# An antibody interface on the strands of TonB

The target was the energy transducer TonB from Desulfonema ishimotonii, possibly a single domain of it. TonB proteins power nutrient uptake across the bacterial outer membrane.

Target sequence: MVEAPPSPLESIPSEFGVGDVDQVPEIVKKVEPMYPYRARRRNIHGEVVVRFLVSAAGHVERPSIVEARPGGVFEKSVLQAVRRWRFKPGYFKGKPVPTWVVLPIRFNLNG

Starting antibody Fv: VH: QVQLTESGPGLVAPSQSLSITCTVSGFSLSDYGVHWVRQPPGKGLEWLVVIYLNGSTYYNSALKSRLSISKDNSKSQVFLKMNSLQTDDTAMYYCARIILDHYWGQGTTLTVSS VL: DIELTQSPATLSVTPGDSVSLSCRASQSGIKFRHWYQQKSHESPRLLIKYIKELESGIPSRFSGSGSGTDFTLSINSVETEDFGMYFCQQFQLAYVTFGGGTKLEIK

The predicted pose of the binder on its target:
């Protein structure tokens, strides 16, 4: 017996870039990343660029760090925070679609 | 000390392809993204493309069909290729770290002329 | 998509004048905004980062302000070394955008 054909959901195009969508994702709920304790004590500031997929339901999936300054300080805090963010999804031809975004996040105590 | 240095062919005929190399020192391509930006003579800056530390790439949508970017971390080199050159591709081409930092190469001039 | 509109395209002034250069984004959103100076035959030089933060080594006569879609670079008492091109820059959603530039030239 041959395998059943894939469900209609499996044949849908999986992922879009922001340049490929008609409407880009928009943040709806933003959770501030925790300032790492050691960095706060040492007055260390920094920036992180994170990449993640905004699902068609507006959830963050598969976050990864694409740049950090300094390295090894803020990345974990960013990854933990962005998983709790919520978005209006990206849209292509009126339909919500999974969309990759890249965002910088800044850690600055003087503020 | 962070340095970025562009090298390219200088003069290219229309319809040909451009290959430009950015050689970096003072940092690792496994830690930082590198951007390409061009500037036609007497005109403004136009962002072209980025390659991030994890290999993901993002292209200026108007030029995406003609551009490709790649890198070799072990050689500390980033490569820009542009196909189907026309005379209005004549510009200074810079590689840079410009989102979190402000390091620019000195640029390399490309002239597209018959 | 995001566009940055700089105005004016050219600003002719006498040294000692105070001036403002405008940059307007076509959309609001999460964004990082910087100002660059570029003198003839040089690479761009960062002046202001994150809308209003003066970069180290930049004279205090430069300042930045703005919110939402409107951003301004101000130069209090222009000096002769300030003539050149000025660009605003934005990063949003993987893309970098530069404004078209403002040329600051001697009257």
């Amino acid at each position: 017996m041959v395998e059943a054909p894939p469900s209609p959901l499996e044949s849908i195009p999986s992922e879009f870039g922001v340049g490929d969508v008609d409407q880009v994702p928009e943040i709806v709920k933003k959770v501030e990343p925790m300032y790492p304790y050691r960095a706060r004590r040492r007055n260390i500031h920094g920036e992180v660029v994170v990449r993640f997929l905004v699902s068609a339901a507006g959830h963050v999936e598969r976050p990864s760090i694409v740049e950090a300054r300094p390295g090894g300080v803020f990345e974990k805090s960013v990854l933990q925070a962005v998983r709790r963010w919520r978005f209006k999804p990206g849209y292509f031809k009126g339909k919500p679609v999974p969309t990759w975004v890249v965002l910088p996040i800044r850690f600055n105590l003087n503020g | 000390q962070v340095q970025l240095t562009e090298s390219g062919p200088g003069l290219v005929a229309p319809s040909q392809s451009l290959s430009i190399t950015c050689t970096v020192s003072g940092f690792s391509l496994s830690d930082y993204g590198v951007h390409w930006v061009r500037q036609p003579p007497g005109k403004g800056l136009e962002w072209l493309v980025v390659i991030y530390l994890n290999g993901s790439t993002y292209y200026n949508s108007a030029l995406k069909s003609r551009l490709s970017i790649s890198k070799d971390n072990s050689k500390s080199q980033v490569f820009l290729k542009m196909n189907s050159l026309q005379t209005d591709d004549t510009a200074m081409y810079y590689c840079a770290r410009i989102i979190l930092d402000h390091y620019w190469g000195q640029g390399t001039t490309l002239t597209v002329s018959s | 998509d995001i566009e940055l509109t700089q105005s004016p395209a050219t600003l002719s002034v006498t040294p000692g004048d105070s001036v403002s250069l405008s940059c307007r984004a076509s959309q609001s959103g999460i964004k990082f905004r910087h100002w660059y100076q570029q003198k003839s035959h040089e690479s761009p030089r960062l002046l202001i980062k994150y809308i209003k933060e003066l970069e180290s080594g930049i004279p205090s006569r430069f300042s930045g302000s703005g919110s939402g879609t409107d951003f301004t670079l101000s130069i209090n008492s222009v000096e002769t070394e300030d003539f050149g091109m000025y660009f605003c820059q934005q990063f949003q959603l993987a893309y970098v955008t530069f404004g078209g530039g403002t040329k600051l030239e001697i009257k």

The site covered strands carrying hydrophobic residues (V49, V66, V102, P104) and charged ones (E47, R51, E67, R69, R106), plus a neighboring patch around V18 and V24. Numbering runs sequentially along each chain, without an antibody scheme. All structures and outcomes here were computed predictions, and no binding was measured.

## CDR-H3 and CDR-L3

The first variant, heavy-chain L100I with light-chain Q92F, ranked better than the start. I100 lay against the target's E47, V49, E67 and R69 as leucine had, though without the backbone hydrogen bond to R69. F92 grazed the target's V24, whereas glutamine had made no lasting contact. Either mutation could have supplied the gain, and both were carried forward.

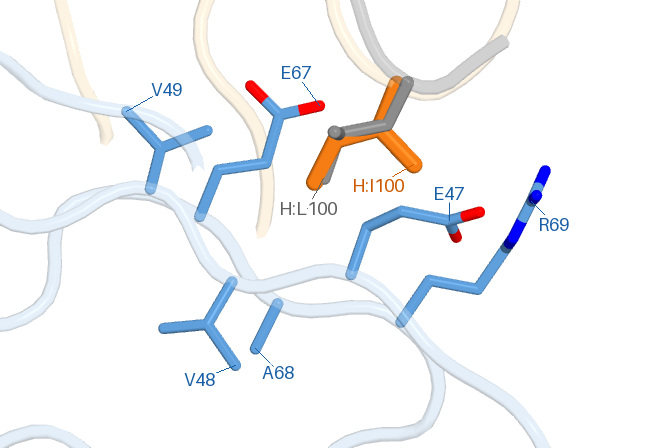
Heavy-chain L100I near the target's E47, V49, E67 and R69, with the old side chain gray, the new one orange and target residues blue. Only one of the repeated predictions is pictured each time, with dashes for its possible hydrogen bonds; the discussion ignores those that don't recur across predictions.

Heavy-chain I99Y with light-chain Y95K ranked far worse than the best design so far. I99 had only brushed the target's V49, while Y95 had rested against V18 and G19 and hydrogen-bonded to the G19 backbone. Added bulk or a charge beside a hydrophobic patch might have interfered, but the variant could not be placed reliably on the target.

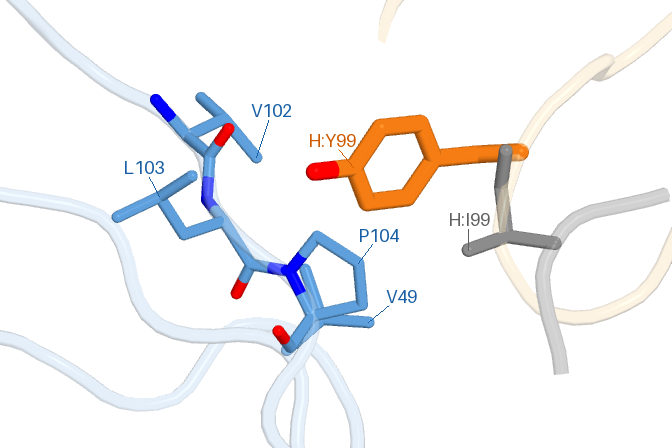
Heavy-chain I99Y near the target's V49, V102 and P104.

## CDR-H1, CDR-H2 and their neighbors

Heavy-chain N54D was predicted to be advantageous and was kept. Asparagine had skimmed the target's S64 and V66; aspartate formed a salt bridge with R51, which also gained a hydrogen bond from heavy-chain S56. A negative charge plausibly suited this arginine.

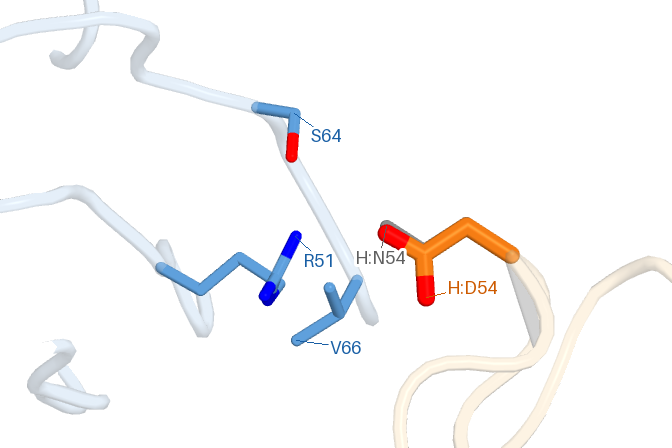
Heavy-chain N54D with the target's R51, S64 and V66.

Heavy-chain D31S was predicted to be tolerated, with no real gain, and was not adopted. Both residues met the target only lightly, around E67. The antibody shifted, giving heavy-chain Y32 a hydrogen bond to the target's A68 backbone but breaking the salt bridge to R51. These changes may have offset each other.

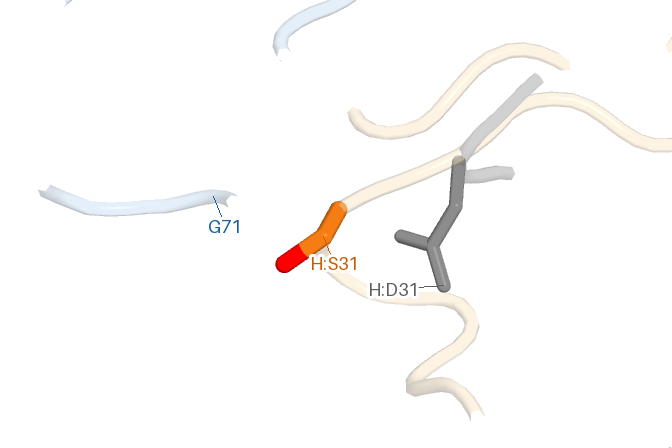
Heavy-chain D31S beside the target's G71.

Heavy-chain L53R was predicted to stabilize the complex and joined the best design so far. Leucine had leaned on the target's V66. Arginine covered both I65 and V66 and hydrogen-bonded to the I65 backbone, suggesting that a long side chain with a polar tip fitted this strand.

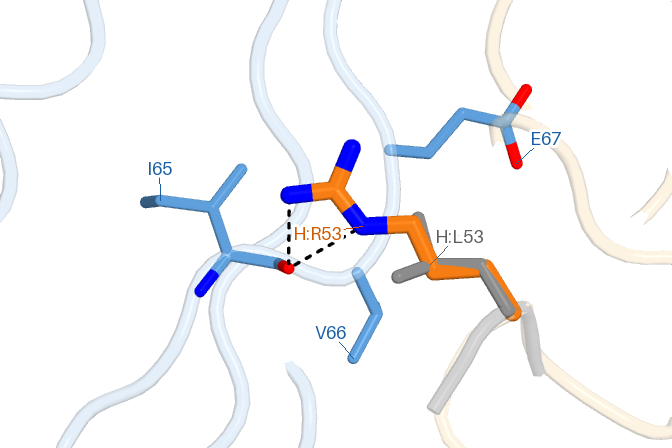
Heavy-chain L53R with the target's I65, V66 and E67.

A large destabilization was predicted for heavy-chain Y52Q and R53K combined with light-chain Y50D. Q52 and K53 kept only faint contact near the target's V66, giving up the packing against V102 and the bond to I65. D50 formed a salt bridge with the target's R106 but lost tyrosine's hydrogen bond to E47, and the antibody shifted. The combined loss of packing may have outweighed the new charge pairing.

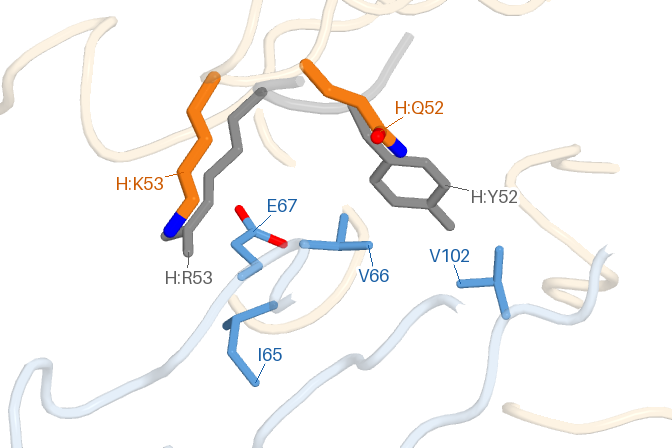
Heavy-chain R53K and Y52Q with the target's I65, V66, E67 and V102.

Heavy-chain D101W with light-chain L93Y and A94L also ranked far worse. W101 still touched the target's R69 but could not form aspartate's salt bridge. Y93 kept leucine's hydrophobic contacts and added a hydrogen bond to the target's P25 backbone, while L94 met V18 instead of V102. The lost charge pair or crowding in CDR-L3 could have been responsible.

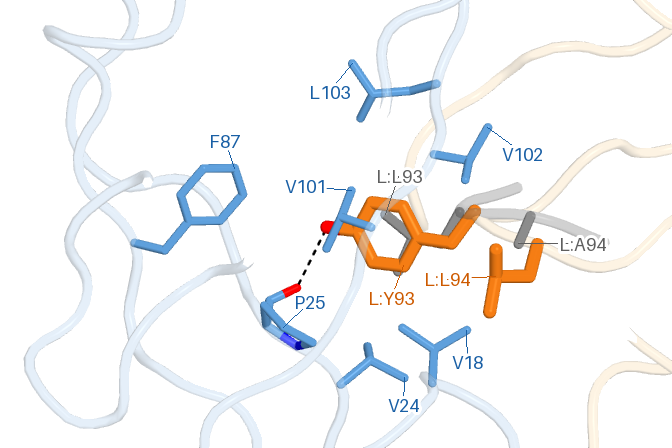
Light-chain L93Y and A94L among the target's V18, V24, P25, V101, V102 and L103.

The pairing of heavy-chain G33A and R53M was predicted to be damaging. A33 made a backbone hydrogen bond to the target's E67, which glycine had only grazed in that comparison. M53 stayed against I65 and V66, exchanging the bond to I65 for one between its own backbone and that of V66. Heavy-chain D54 and S56 lost their polar bonds to the target's R51, a possible source of the decline.

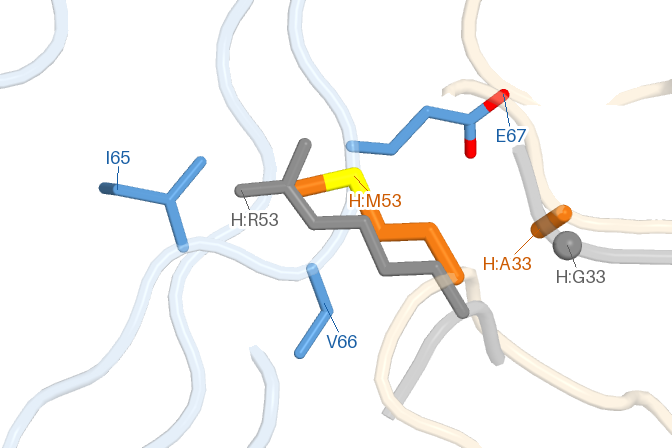
Heavy-chain R53M and G33A with the target's I65, V66 and E67.

## CDR-L2 and the charges at E47 and R106

Light-chain Y50N left the ranking about the same and was not kept. Asparagine stayed against the target's R106 but lost tyrosine's packing and hydrogen bond with E47, so that bond appeared dispensable.

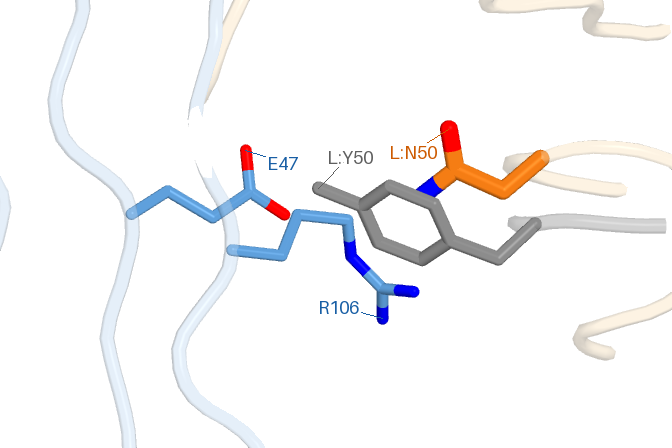
Light-chain Y50N with the target's E47 and R106.

Light-chain Y50R with F91L was likewise predicted to be neutral, leaving the best design so far unchanged. R50 formed a salt bridge with the target's E47 but sat close to the positive R106, so attraction and repulsion may have canceled. L91 kept phenylalanine's contact with the target's P104 and lost the one with V102.

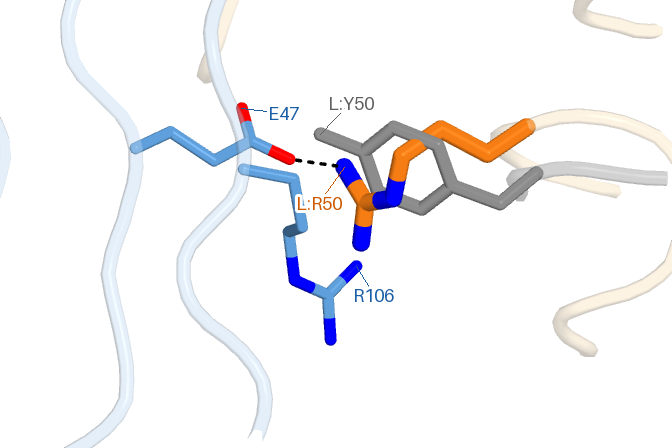
Light-chain Y50R with the target's E47 and R106.

## The surface from V66 to V18 and P104

Heavy-chain R53F and I99G, together with light-chain Y95V, ranked far worse. The mutations removed the side chains that had hydrogen-bonded to the target's I65 and G19 backbones, and glycine may have loosened CDR-H3. No dependable arrangement of the complex emerged, so the contacts could not identify a cause.

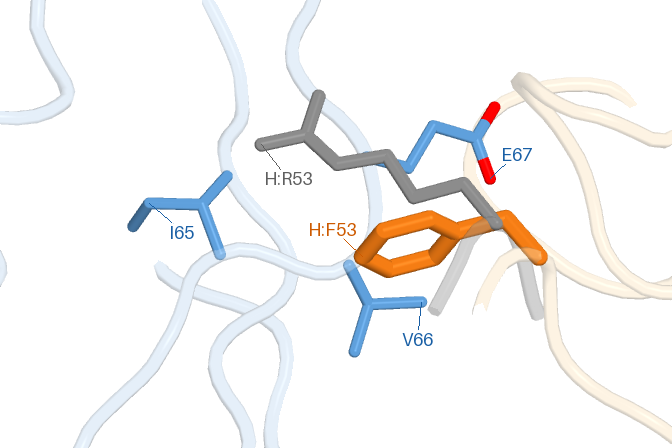
Heavy-chain R53F with the target's I65, V66 and E67.

Heavy-chain Y58F with light-chain F32Y and Y95L was predicted to be advantageous, and all three were carried forward. F58 gave up a hydrogen bond to the target's R51 but lay against R51 and W100 as well as V102. Y32 kept its contact with the target's P104 and added a hydrogen bond to that residue's backbone. L95 retained V18 while releasing G19. Broader hydrophobic packing may have helped, although no mutation was isolated.

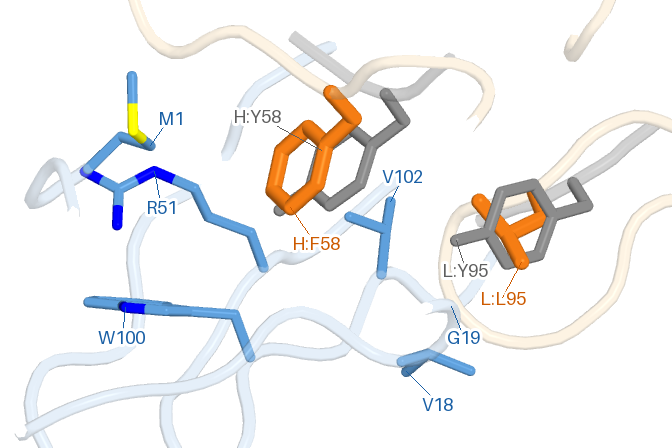
Heavy-chain Y58F and light-chain Y95L with the target's V18, G19, R51, W100 and V102.

On its own, heavy-chain R53K was predicted to be tolerated, but it was not adopted. Lysine kept the target's V66 and lost both the packing and the hydrogen bond at I65. That bond therefore seemed unnecessary here, and R53K alone was unlikely to explain the earlier drop with Y52Q and Y50D.

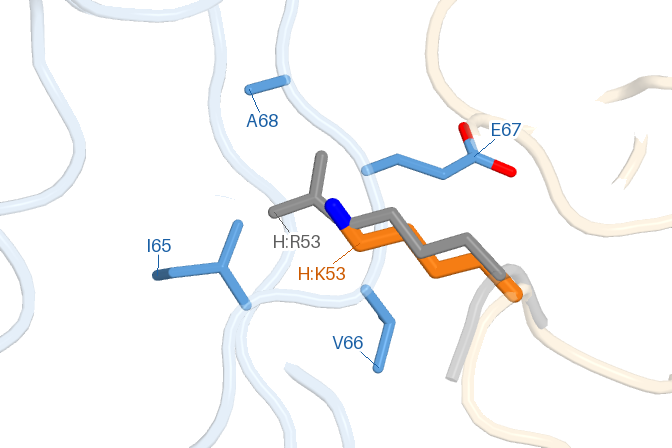
Heavy-chain R53K with the target's I65, V66, E67 and A68.

Light-chain Y32V ranked about level with the best design so far, so tyrosine stayed. Valine still met the target's P104 without the backbone hydrogen bond, suggesting that nonpolar contact was sufficient.

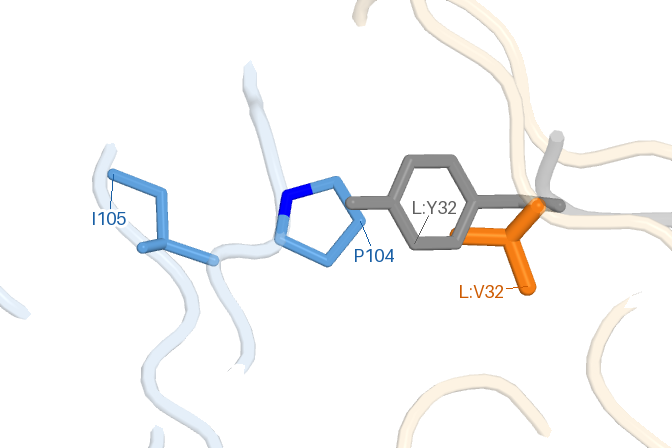
Light-chain Y32V with the target's P104 and I105.

Heavy-chain T57N with light-chain L93G was predicted to destabilize the complex. Neither residue at position 57 held a contact with the target. L93 had nestled among the target's V18, V24, V101 and L103, and glycine left that patch largely uncovered. Heavy-chain S56 and F58 also lost contact with the target's R51.

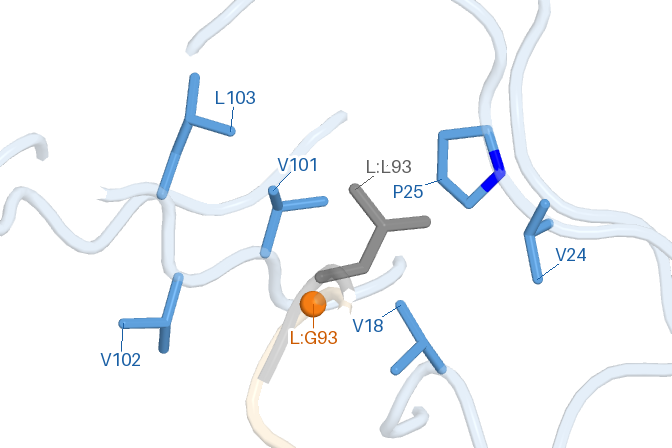
Light-chain L93G among the target's V18, V24, V101 and L103.

## CDR-H2 around R51 and V66

Heavy-chain T57Q made little difference to the ranking and was set aside. Glutamine, like threonine, made no lasting target contact. The same contacts with the target's R51 disappeared as in the preceding variant, which pointed to light-chain L93G as the likelier cause of that decline.

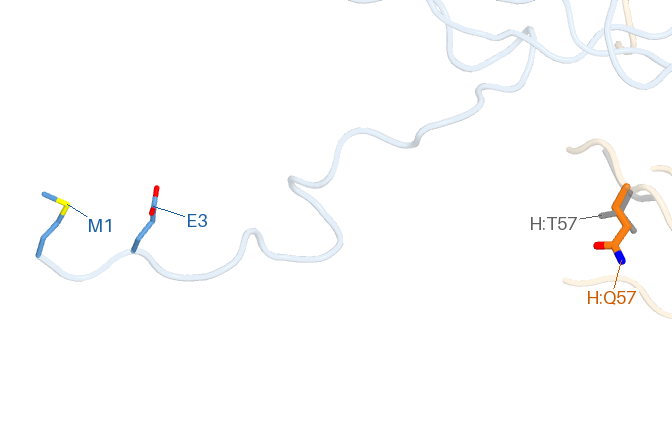
Heavy-chain T57Q with the target's M1 and E3.

Heavy-chain S56M was predicted to be tolerated without improvement, so serine remained. Methionine lost the hydrogen bond to the target's R51 but lay against R51 and W100, while heavy-chain F58 lost its R51 contact. Packing apparently could substitute for the polar bond.

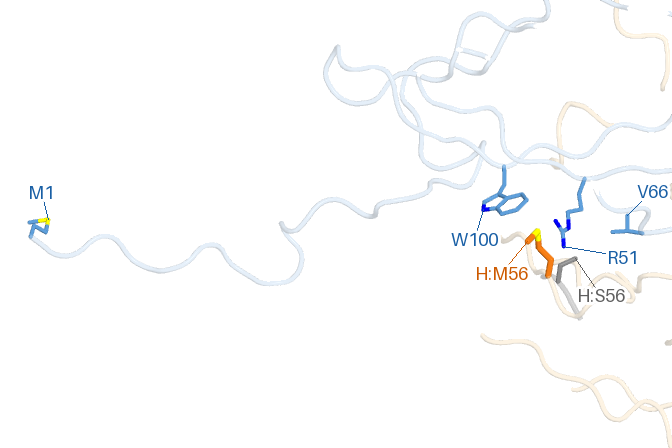
Heavy-chain S56M with the target's R51, V66 and W100.

For heavy-chain Y52L, the predicted effect was neutral, and it was not kept. Leucine preserved tyrosine's contact with the target's V66 but no longer reached V102. New contacts from heavy-chain F58 to the target's V18 and from heavy-chain I99 to V49 may have compensated.

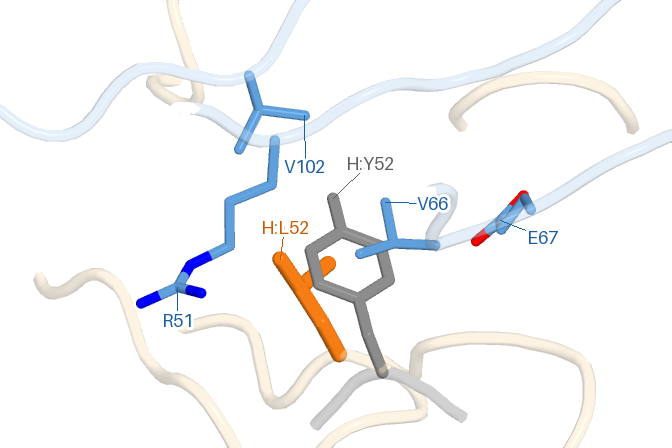
Heavy-chain Y52L with the target's R51, V66, E67 and V102.

## The whole interface

The best design overall carried heavy-chain L53R, N54D, Y58F and L100I with light-chain F32Y, Q92F and Y95L. It ranked far better than the start, and its interface was predicted with confidence.

Final sequence: VH: QVQLTESGPGLVAPSQSLSITCTVSGFSLSDYGVHWVRQPPGKGLEWLVVIYRDGSTFYNSALKSRLSISKDNSKSQVFLKMNSLQTDDTAMYYCARIIIDHYWGQGTTLTVSS VL: DIELTQSPATLSVTPGDSVSLSCRASQSGIKYRHWYQQKSHESPRLLIKYIKELESGIPSRFSGSGSGTDFTLSINSVETEDFGMYFCQQFFLALVTFGGGTKLEIK

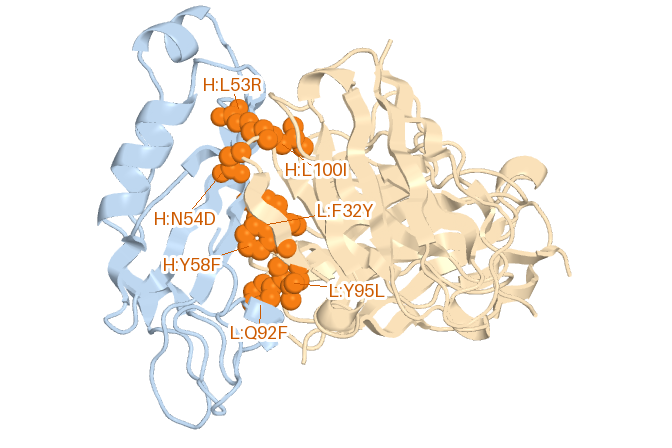
The final complex, with the target pale blue, the binder pale orange and side chains that differ from the start shown as orange spheres.

The predictions favored hydrophobic cover for the target's nonpolar surface: light-chain L93 and L95 at the V18 patch, heavy-chain F58 over W100 and V102, heavy-chain I100 at V49, and a nonpolar contact from light-chain position 32 to P104. Heavy-chain position 52 accepted tyrosine or leucine against V66.

Around that surface, the clearest gains came from heavy-chain D54 facing the target's R51 and heavy-chain R53 along I65 and V66, where lysine also served. The best design retained salt bridges from heavy-chain D101 to the target's R69 and from light-chain E53 to R106, though neither was tested alone. Individual hydrogen bonds were often replaceable, and light-chain position 50 and heavy-chain position 56 allowed some variety.

The predictions argued against stripping the side chain from light-chain L93. With less certainty, because the mutations came in groups, they disfavored changing heavy-chain I99 while placing lysine or valine at light-chain 95, enlarging light-chain 93 and 94 while removing the charge at heavy-chain 101, and replacing the tyrosines at heavy-chain 52 and light-chain 50 with smaller polar residues at the same time.